Scientist: The target is acyl carrier protein from Paenibacillus.

Target sequence: MLLMDVKKELGEVLSNGLASTQIQEELHDDTSLLRDIGLDSVQLIELVVAIEQRFGVAVFDDDLSPDLFDKYDRLCNYILNKVNAR

Starting binder: MEYIKLFRIGNHVLLAELREENGRYVVEANDFRITPEGRAEPVEQLVREEFDTEEEAELAMRLHVRYFRSLA

Colleague: All structures and binding outcomes here are computed predictions, not measurements.

Scientist: In the starting binder, our parent, Tyr3 grazes target Pro66, Ile34 rests on Val49, and Arg39 on Ala19. What do Y3I, I34P and R39I together do to engagement?

Colleague: Probably much weaker engagement, so the parent stays. No reliable binding pose emerges. Proline may disrupt the binder's third strand, but the three effects can't be separated.

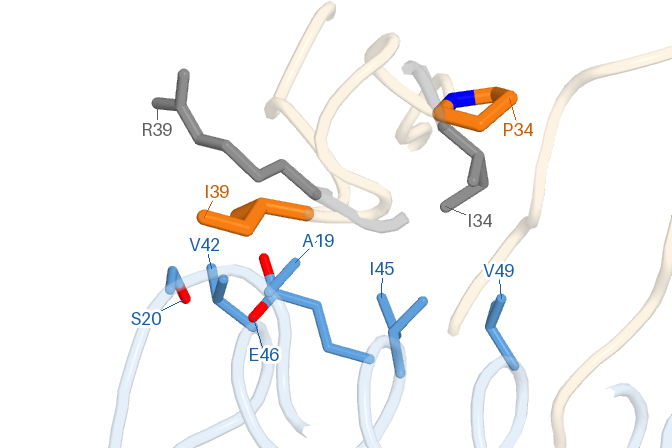
R39I and I34P are overlaid on the parent's pose near target Ala19, Glu46 and Val49, with old side chains gray, new ones orange and target residues blue. Only one of the repeated predictions is pictured each time, with dashes for its possible hydrogen bonds; the text follows the consensus of the predictions, so the two can differ.

Scientist: Binder Arg69, in the helix, forms a salt bridge with target Asp63. Would R69K make the binder better?

Colleague: Probably not; it looks unchanged. Lysine hardly reaches Asp63, suggesting that this bridge contributes little.

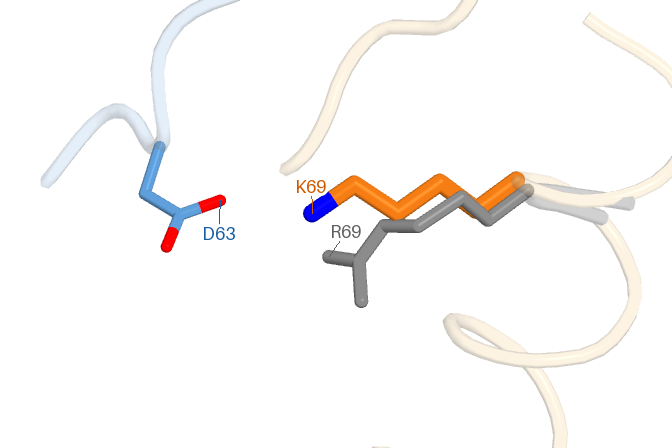
R69K is shown beside target Asp63.

Scientist: Binder Lys5 pairs with target Asp63, Leu15 contacts Ser41 and Ile45, and Ala40 meets Ile45 and Glu46, with a backbone hydrogen bond to the latter. What is the net effect of K5T, L15Y and A40K?

Colleague: A predicted net loss in binding. The binder sits differently, and none of the new residues holds a lasting contact. Larger side chains at 15 and 40 may crowd target Ile45.

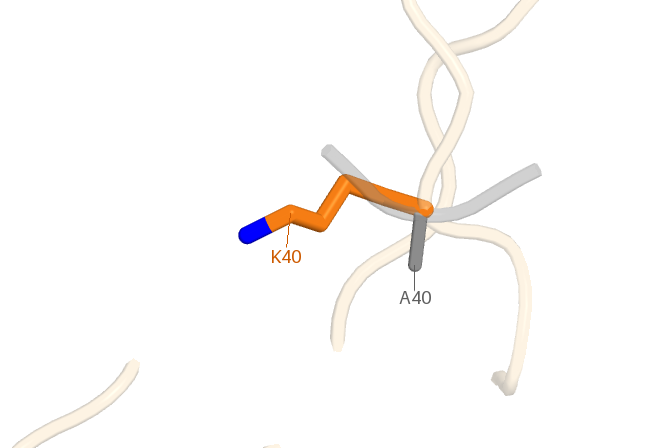
A40K is shown with the parent overlaid on the new pose and no target residue close enough to draw.

Scientist: Binder Phe32, in strand 3, lies against target Val42 and Ile45. Does F32Y help, hurt or stay neutral?

Colleague: It is predicted to be neutral. Tyrosine keeps both contacts, and binder Leu6 picks up Ile45. The shared aromatic ring probably does the work.

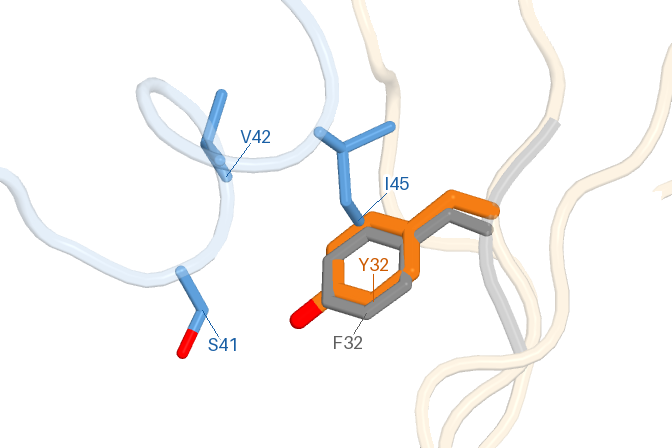
F32Y is shown with target Ser41, Val42 and Ile45.

Scientist: Binder Ile4, in strand 1, touches target Leu44 and Pro66. What do you predict for engagement with I4L?

Colleague: Probably no change. The similarly hydrophobic leucine covers the same pair, while binder Leu6 trades target Leu64 for Ile45.

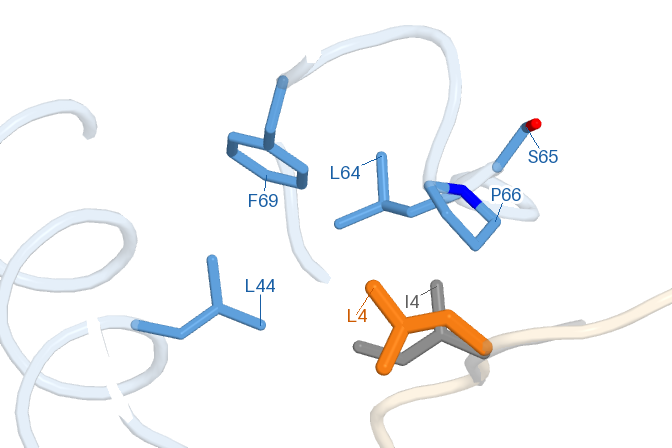
I4L is shown near target Leu44, Pro66 and Phe69.

Scientist: Binder Glu37, in a loop, just brushes target Ala19. Would E37K be an improvement?

Colleague: Probably not; predicted binding is about the same. Lysine finds no stable partner, so the reversed charge probably sits too far out to matter.

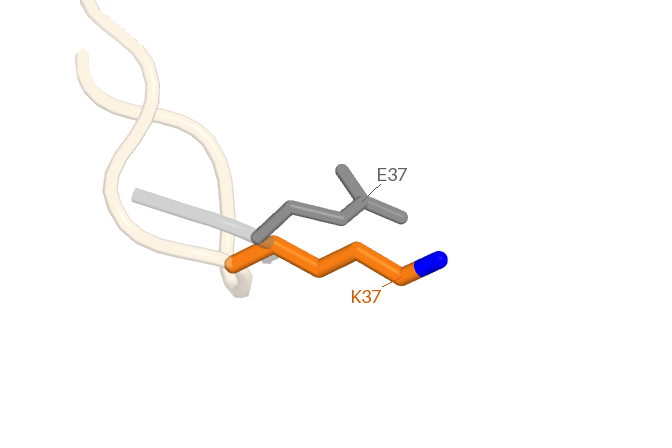
E37K is shown with no target residue near enough to draw.

Scientist: Another binder loop residue, Glu2, skims target Pro66. What is the net effect of E2Q?

Colleague: No net effect is expected. Glutamine sits more closely against Pro66, apparently too small a gain to count.

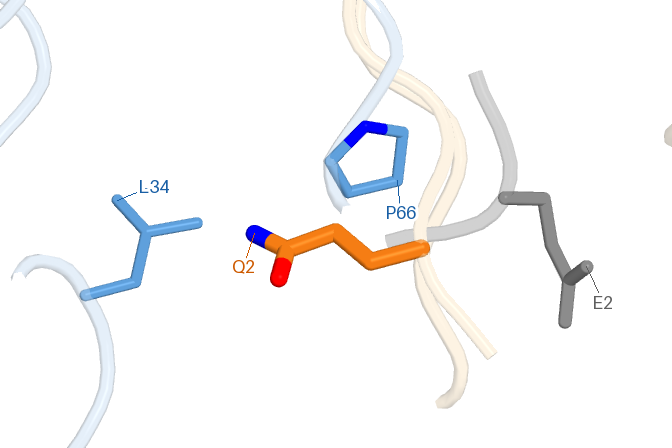
E2Q is shown with target Leu34 and Pro66.

Scientist: Binder Glu17 hydrogen-bonds to target Ser41, Arg39 touches Ala19, and Ala40 sits against Ile45 and Glu46. How do you rate E17Y, R39W and A40S together?

Colleague: They are predicted to hurt badly, leaving no trustworthy pose. Changing neighbors 39 and 40 may unsettle strand 4 and its backbone hydrogen bond to target Glu46, though no mutation is isolated.

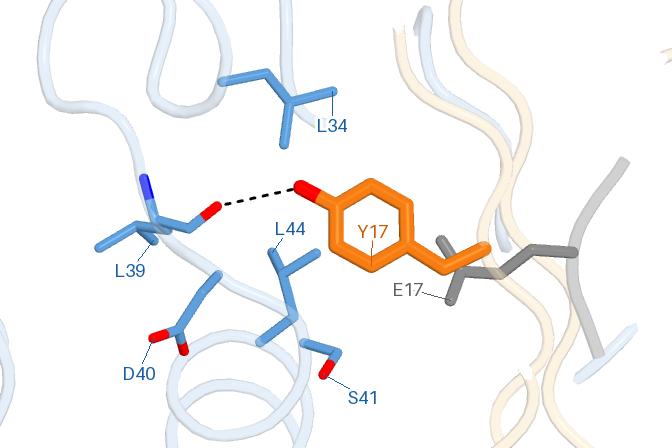
E17Y is shown near target Leu39, Asp40 and Ser41.

Scientist: Binder Ile4 contacts target Leu44 and Pro66, Ile34 contacts Val49, and Phe51, in strand 5, has no regular target partner. Predict the consequence of I4L, I34V and F51R.

Colleague: Probably stronger engagement, and this mutant becomes the parent. Binder Leu4 adds target Ser65 and Phe69, Val34 keeps Val49, and Arg51 stays off the interface. Binder Leu6 moves from target Phe60 to Val48, and Lys5 from Asp63 to the Asp61 backbone. Strand 1 may be seated better, but I4L alone is neutral, so the gain seems to need at least one of the others.

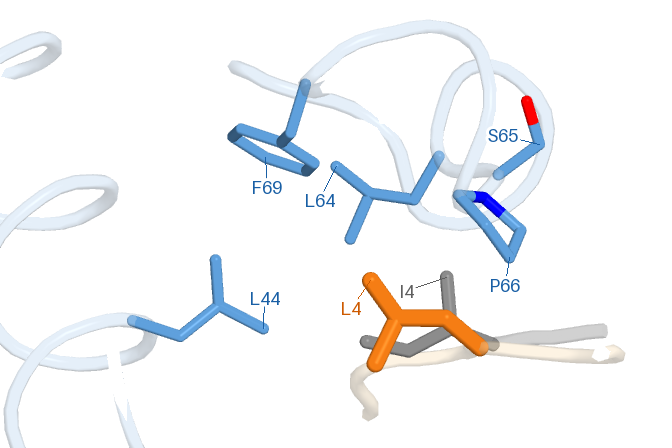
I4L is shown with target Leu44, Ser65, Pro66 and Phe69.

Scientist: In this parent, Phe32 still meets target Val42 and Ile45. Would F32Y improve it?

Colleague: Probably not; again it looks unchanged. Both contacts persist, and the hydroxyl seems to add nothing.

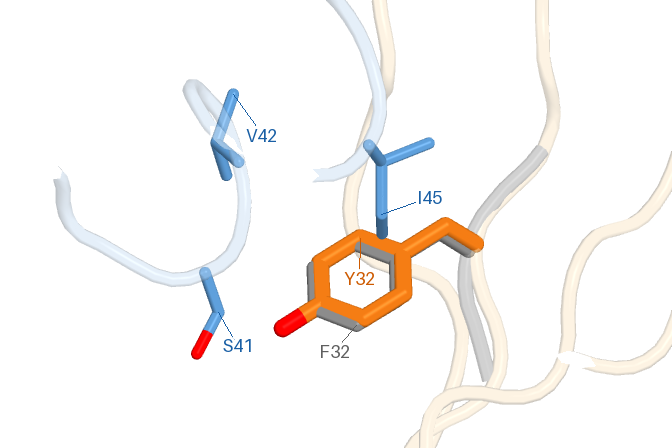
F32Y is shown beside target Ser41, Val42 and Ile45.

Scientist: Binder Gly38, in strand 4, lightly touches target Ala19, Glu46 and Val49. What is the net effect of G38Y?

Colleague: No net effect on predicted binding. Tyrosine lies against target Val49 and Gln53 and hydrogen-bonds to the latter. Elsewhere, binder Arg8 gains a salt bridge to Asp61, while Arg69 loses its bridges to Asp61 and Asp62. Gains and losses may cancel.

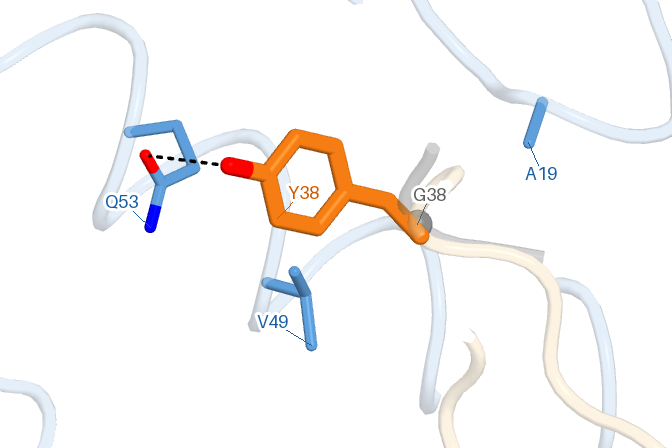
G38Y is shown with target Ala19, Val49 and Gln53.

Scientist: Binder Glu2 grazes target Pro66, Leu15 contacts Ser41 and Ile45, and loop residue Leu46 has no consistent target contact. Do E2R, L15F and L46P help, hurt or neither?

Colleague: They hurt greatly in the prediction. Binder Phe15 adds target Leu44, but Leu4 loses Leu44, Ser65 and Phe69 while gaining Leu34. Binder Arg2 and Pro46 gain nothing. The larger ring may displace Leu4, or proline may strain the fold.

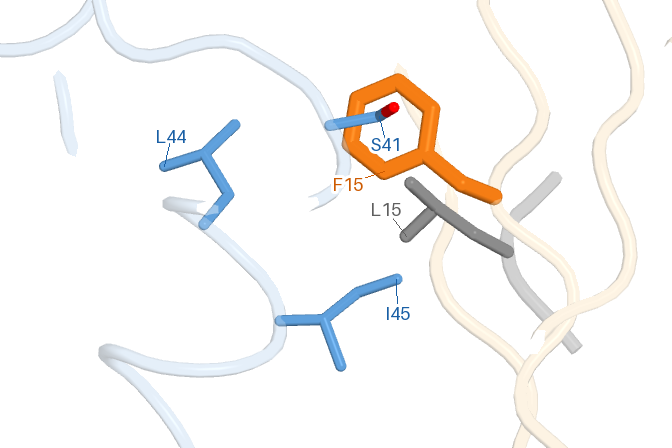
L15F is shown with target Ser41, Leu44 and Ile45.

Scientist: Binder Leu6 rests on target Val48 and Leu64, Glu17 hydrogen-bonds to Ser41, and Glu37 brushes Ala19. What happens to engagement with L6Y, E17Y and E37L?

Colleague: It probably strengthens, and this becomes the parent. Binder Tyr6 keeps both contacts and adds target Ile45 and Asp61. Tyr17, in strand 2, lies against target Asp40 and Leu44 and hydrogen-bonds to the Leu39 backbone, while binder Leu37 stays peripheral. Tyrosine's ring and hydroxyl plausibly suit these partly hydrophobic, partly polar patches, though this mutant can't divide the credit.

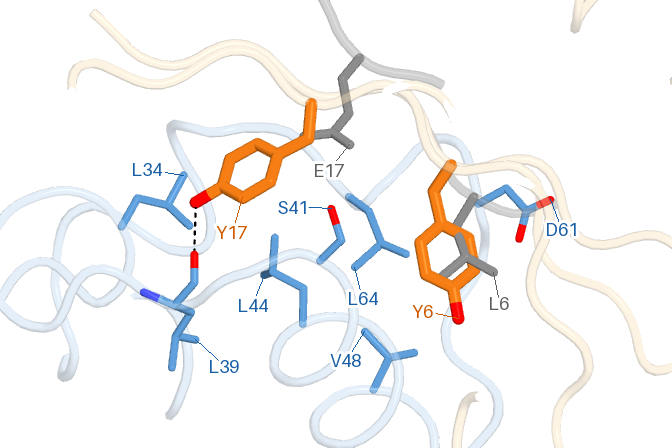
L6Y and E17Y are shown with target Leu39, Leu44, Val48, Asp61 and Leu64.

Scientist: Binder Glu2 now contacts target Leu34 and Pro66 and forms a salt bridge with Arg35. Binder Leu37 skims Ala19, and Arg39 skims Ala19, Ser20 and Glu46. Would E2Q, L37F and R39Y make the binder better?

Colleague: Probably not; it looks far worse, with no dependable placement on the target. E2Q is neutral in the starting binder, but here it removes a charge pair. Losing arginine near acidic Glu46 may also matter.

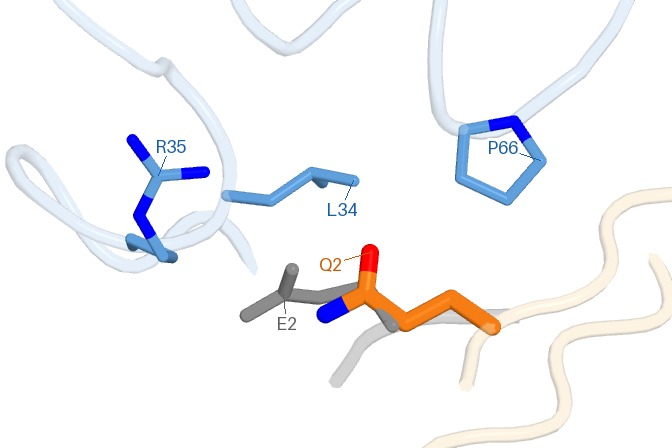
E2Q is shown with target Leu34, Arg35 and Pro66.

Scientist: Binder Tyr6 spans target Ile45, Val48, Asp61 and Leu64. What is the net effect of Y6L?

Colleague: A large net loss in predicted binding. Leucine retains only Val48 and Leu64, and binder Lys5 loses its salt bridge to Asp62. This single reversal shows that Tyr6 matters in this parent, probably because its ring covers more of the patch.

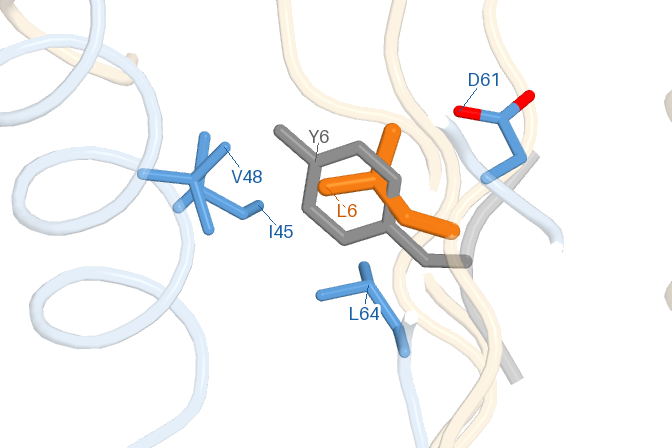
Y6L is shown with target Ile45, Val48, Asp61 and Leu64.

Scientist: Binder Tyr3, in strand 1, makes only glancing contact with target Pro66. How do you rate Y3G?

Colleague: It is predicted to help, and it joins the parent. Glycine also just grazes Pro66, while binder Leu4 trades target Leu64 for Leu44. The contacts don't really explain the gain; a more flexible backbone might let the strand settle.

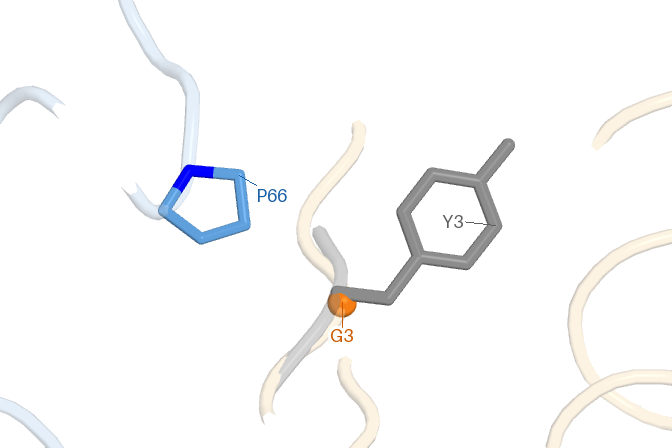
Y3G is shown beside target Pro66.

Scientist: Binder Leu4 contacts target Leu44, Ser65, Pro66 and Phe69, and Phe32 covers Ser41, Val42 and Ile45. Binder Val47, in strand 5, has no lasting target contact. Predict engagement after L4I, F32Y and V47F.

Colleague: Probably much weaker. Binder Ile4 loses Ser65, Tyr32 keeps its contacts, and Phe47 makes none. Binder Glu2 and Tyr17 both release target Leu34. Since the swaps at 4 and 32 are individually neutral in earlier parents, bulky Phe47 may be disturbing the fold, but it isn't tested alone.

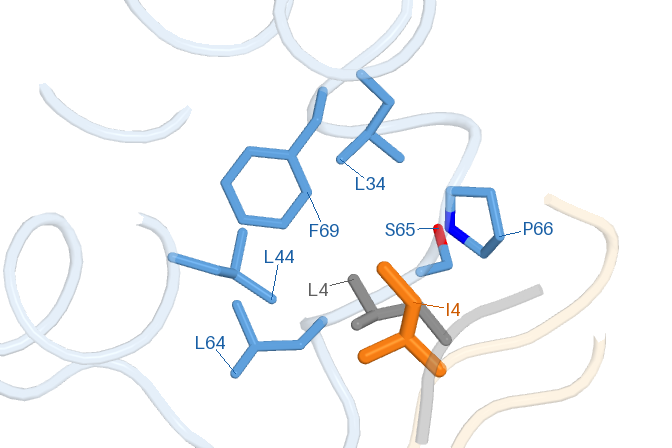
L4I is shown with target Leu44, Ser65, Pro66 and Phe69.

Scientist: Binder Phe7 brushes target Asp61, Leu15 meets Ser41 and Ile45, and Arg39 now lies against Glu46 in a salt bridge. Would F7G, L15V and R39Q be an improvement?

Colleague: Probably not; it looks far worse, and no convincing pose forms. Glycine may loosen strand 1, valine has less reach toward Ile45, and glutamine lacks the charge to pair with Glu46. Any of these could contribute.

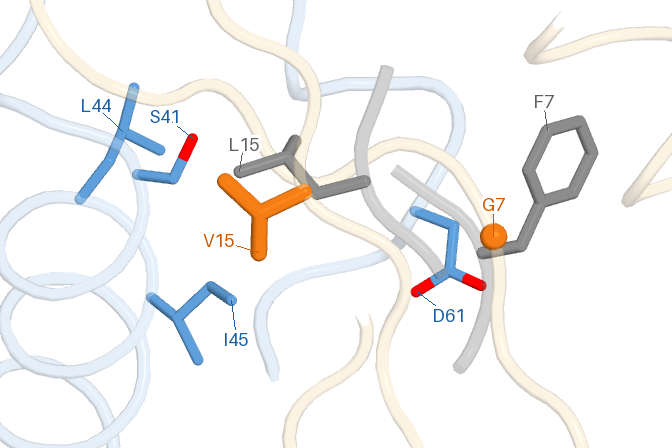
L15V and F7G are overlaid on the parent's pose near target Ser41, Leu44, Ile45 and Asp61.

Scientist: Which design is best overall?

Colleague: The one carrying Y3G, I4L, L6Y, E17Y, I34V, E37L and F51R. It is predicted to bind far better than the start, with a confidently modelled interface.

Final sequence: MEGLKYFRIGNHVLLAYLREENGRYVVEANDFRVTPLGRAEPVEQLVREERDTEEEAELAMRLHVRYFRSLA

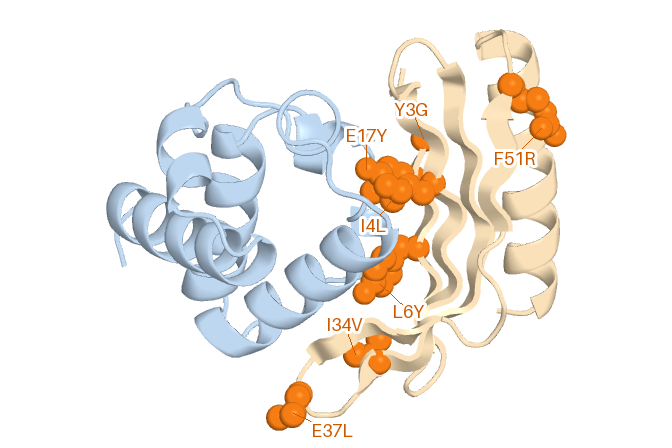
The final complex is shown with the target pale blue, the binder pale orange and side chains that differ from the start as orange spheres.

Scientist: What does this target want from a binder?

Colleague: The predictions favor a hydrophobic sheet face over target Ile45, which binder Tyr6, Val13, Leu15, Phe32 and Ala40 surround. Tyrosine over leucine at 6 has the clearest support, while either phenylalanine or tyrosine serves at 32. They also favor glycine over tyrosine at 3, beside an aliphatic residue at 4 that reaches target Leu44, Pro66 and Phe69.

Around that core, the favored design has Tyr17 hydrogen-bonding to the target's Leu39 backbone, and positive Lys5, Arg8 and Arg39 pairing with target Asp62, Glu52 and Glu46, respectively. Extra contacts from binder positions 2 or 38 bring no predicted gain on their own.

The predictions argue against replacing binder Arg39, since every mutant that does so loses a reliable pose. They also disfavor resizing Leu15, enlarging Ala40 and putting proline at binder positions 34 or 46, although all these warnings come from combined mutations.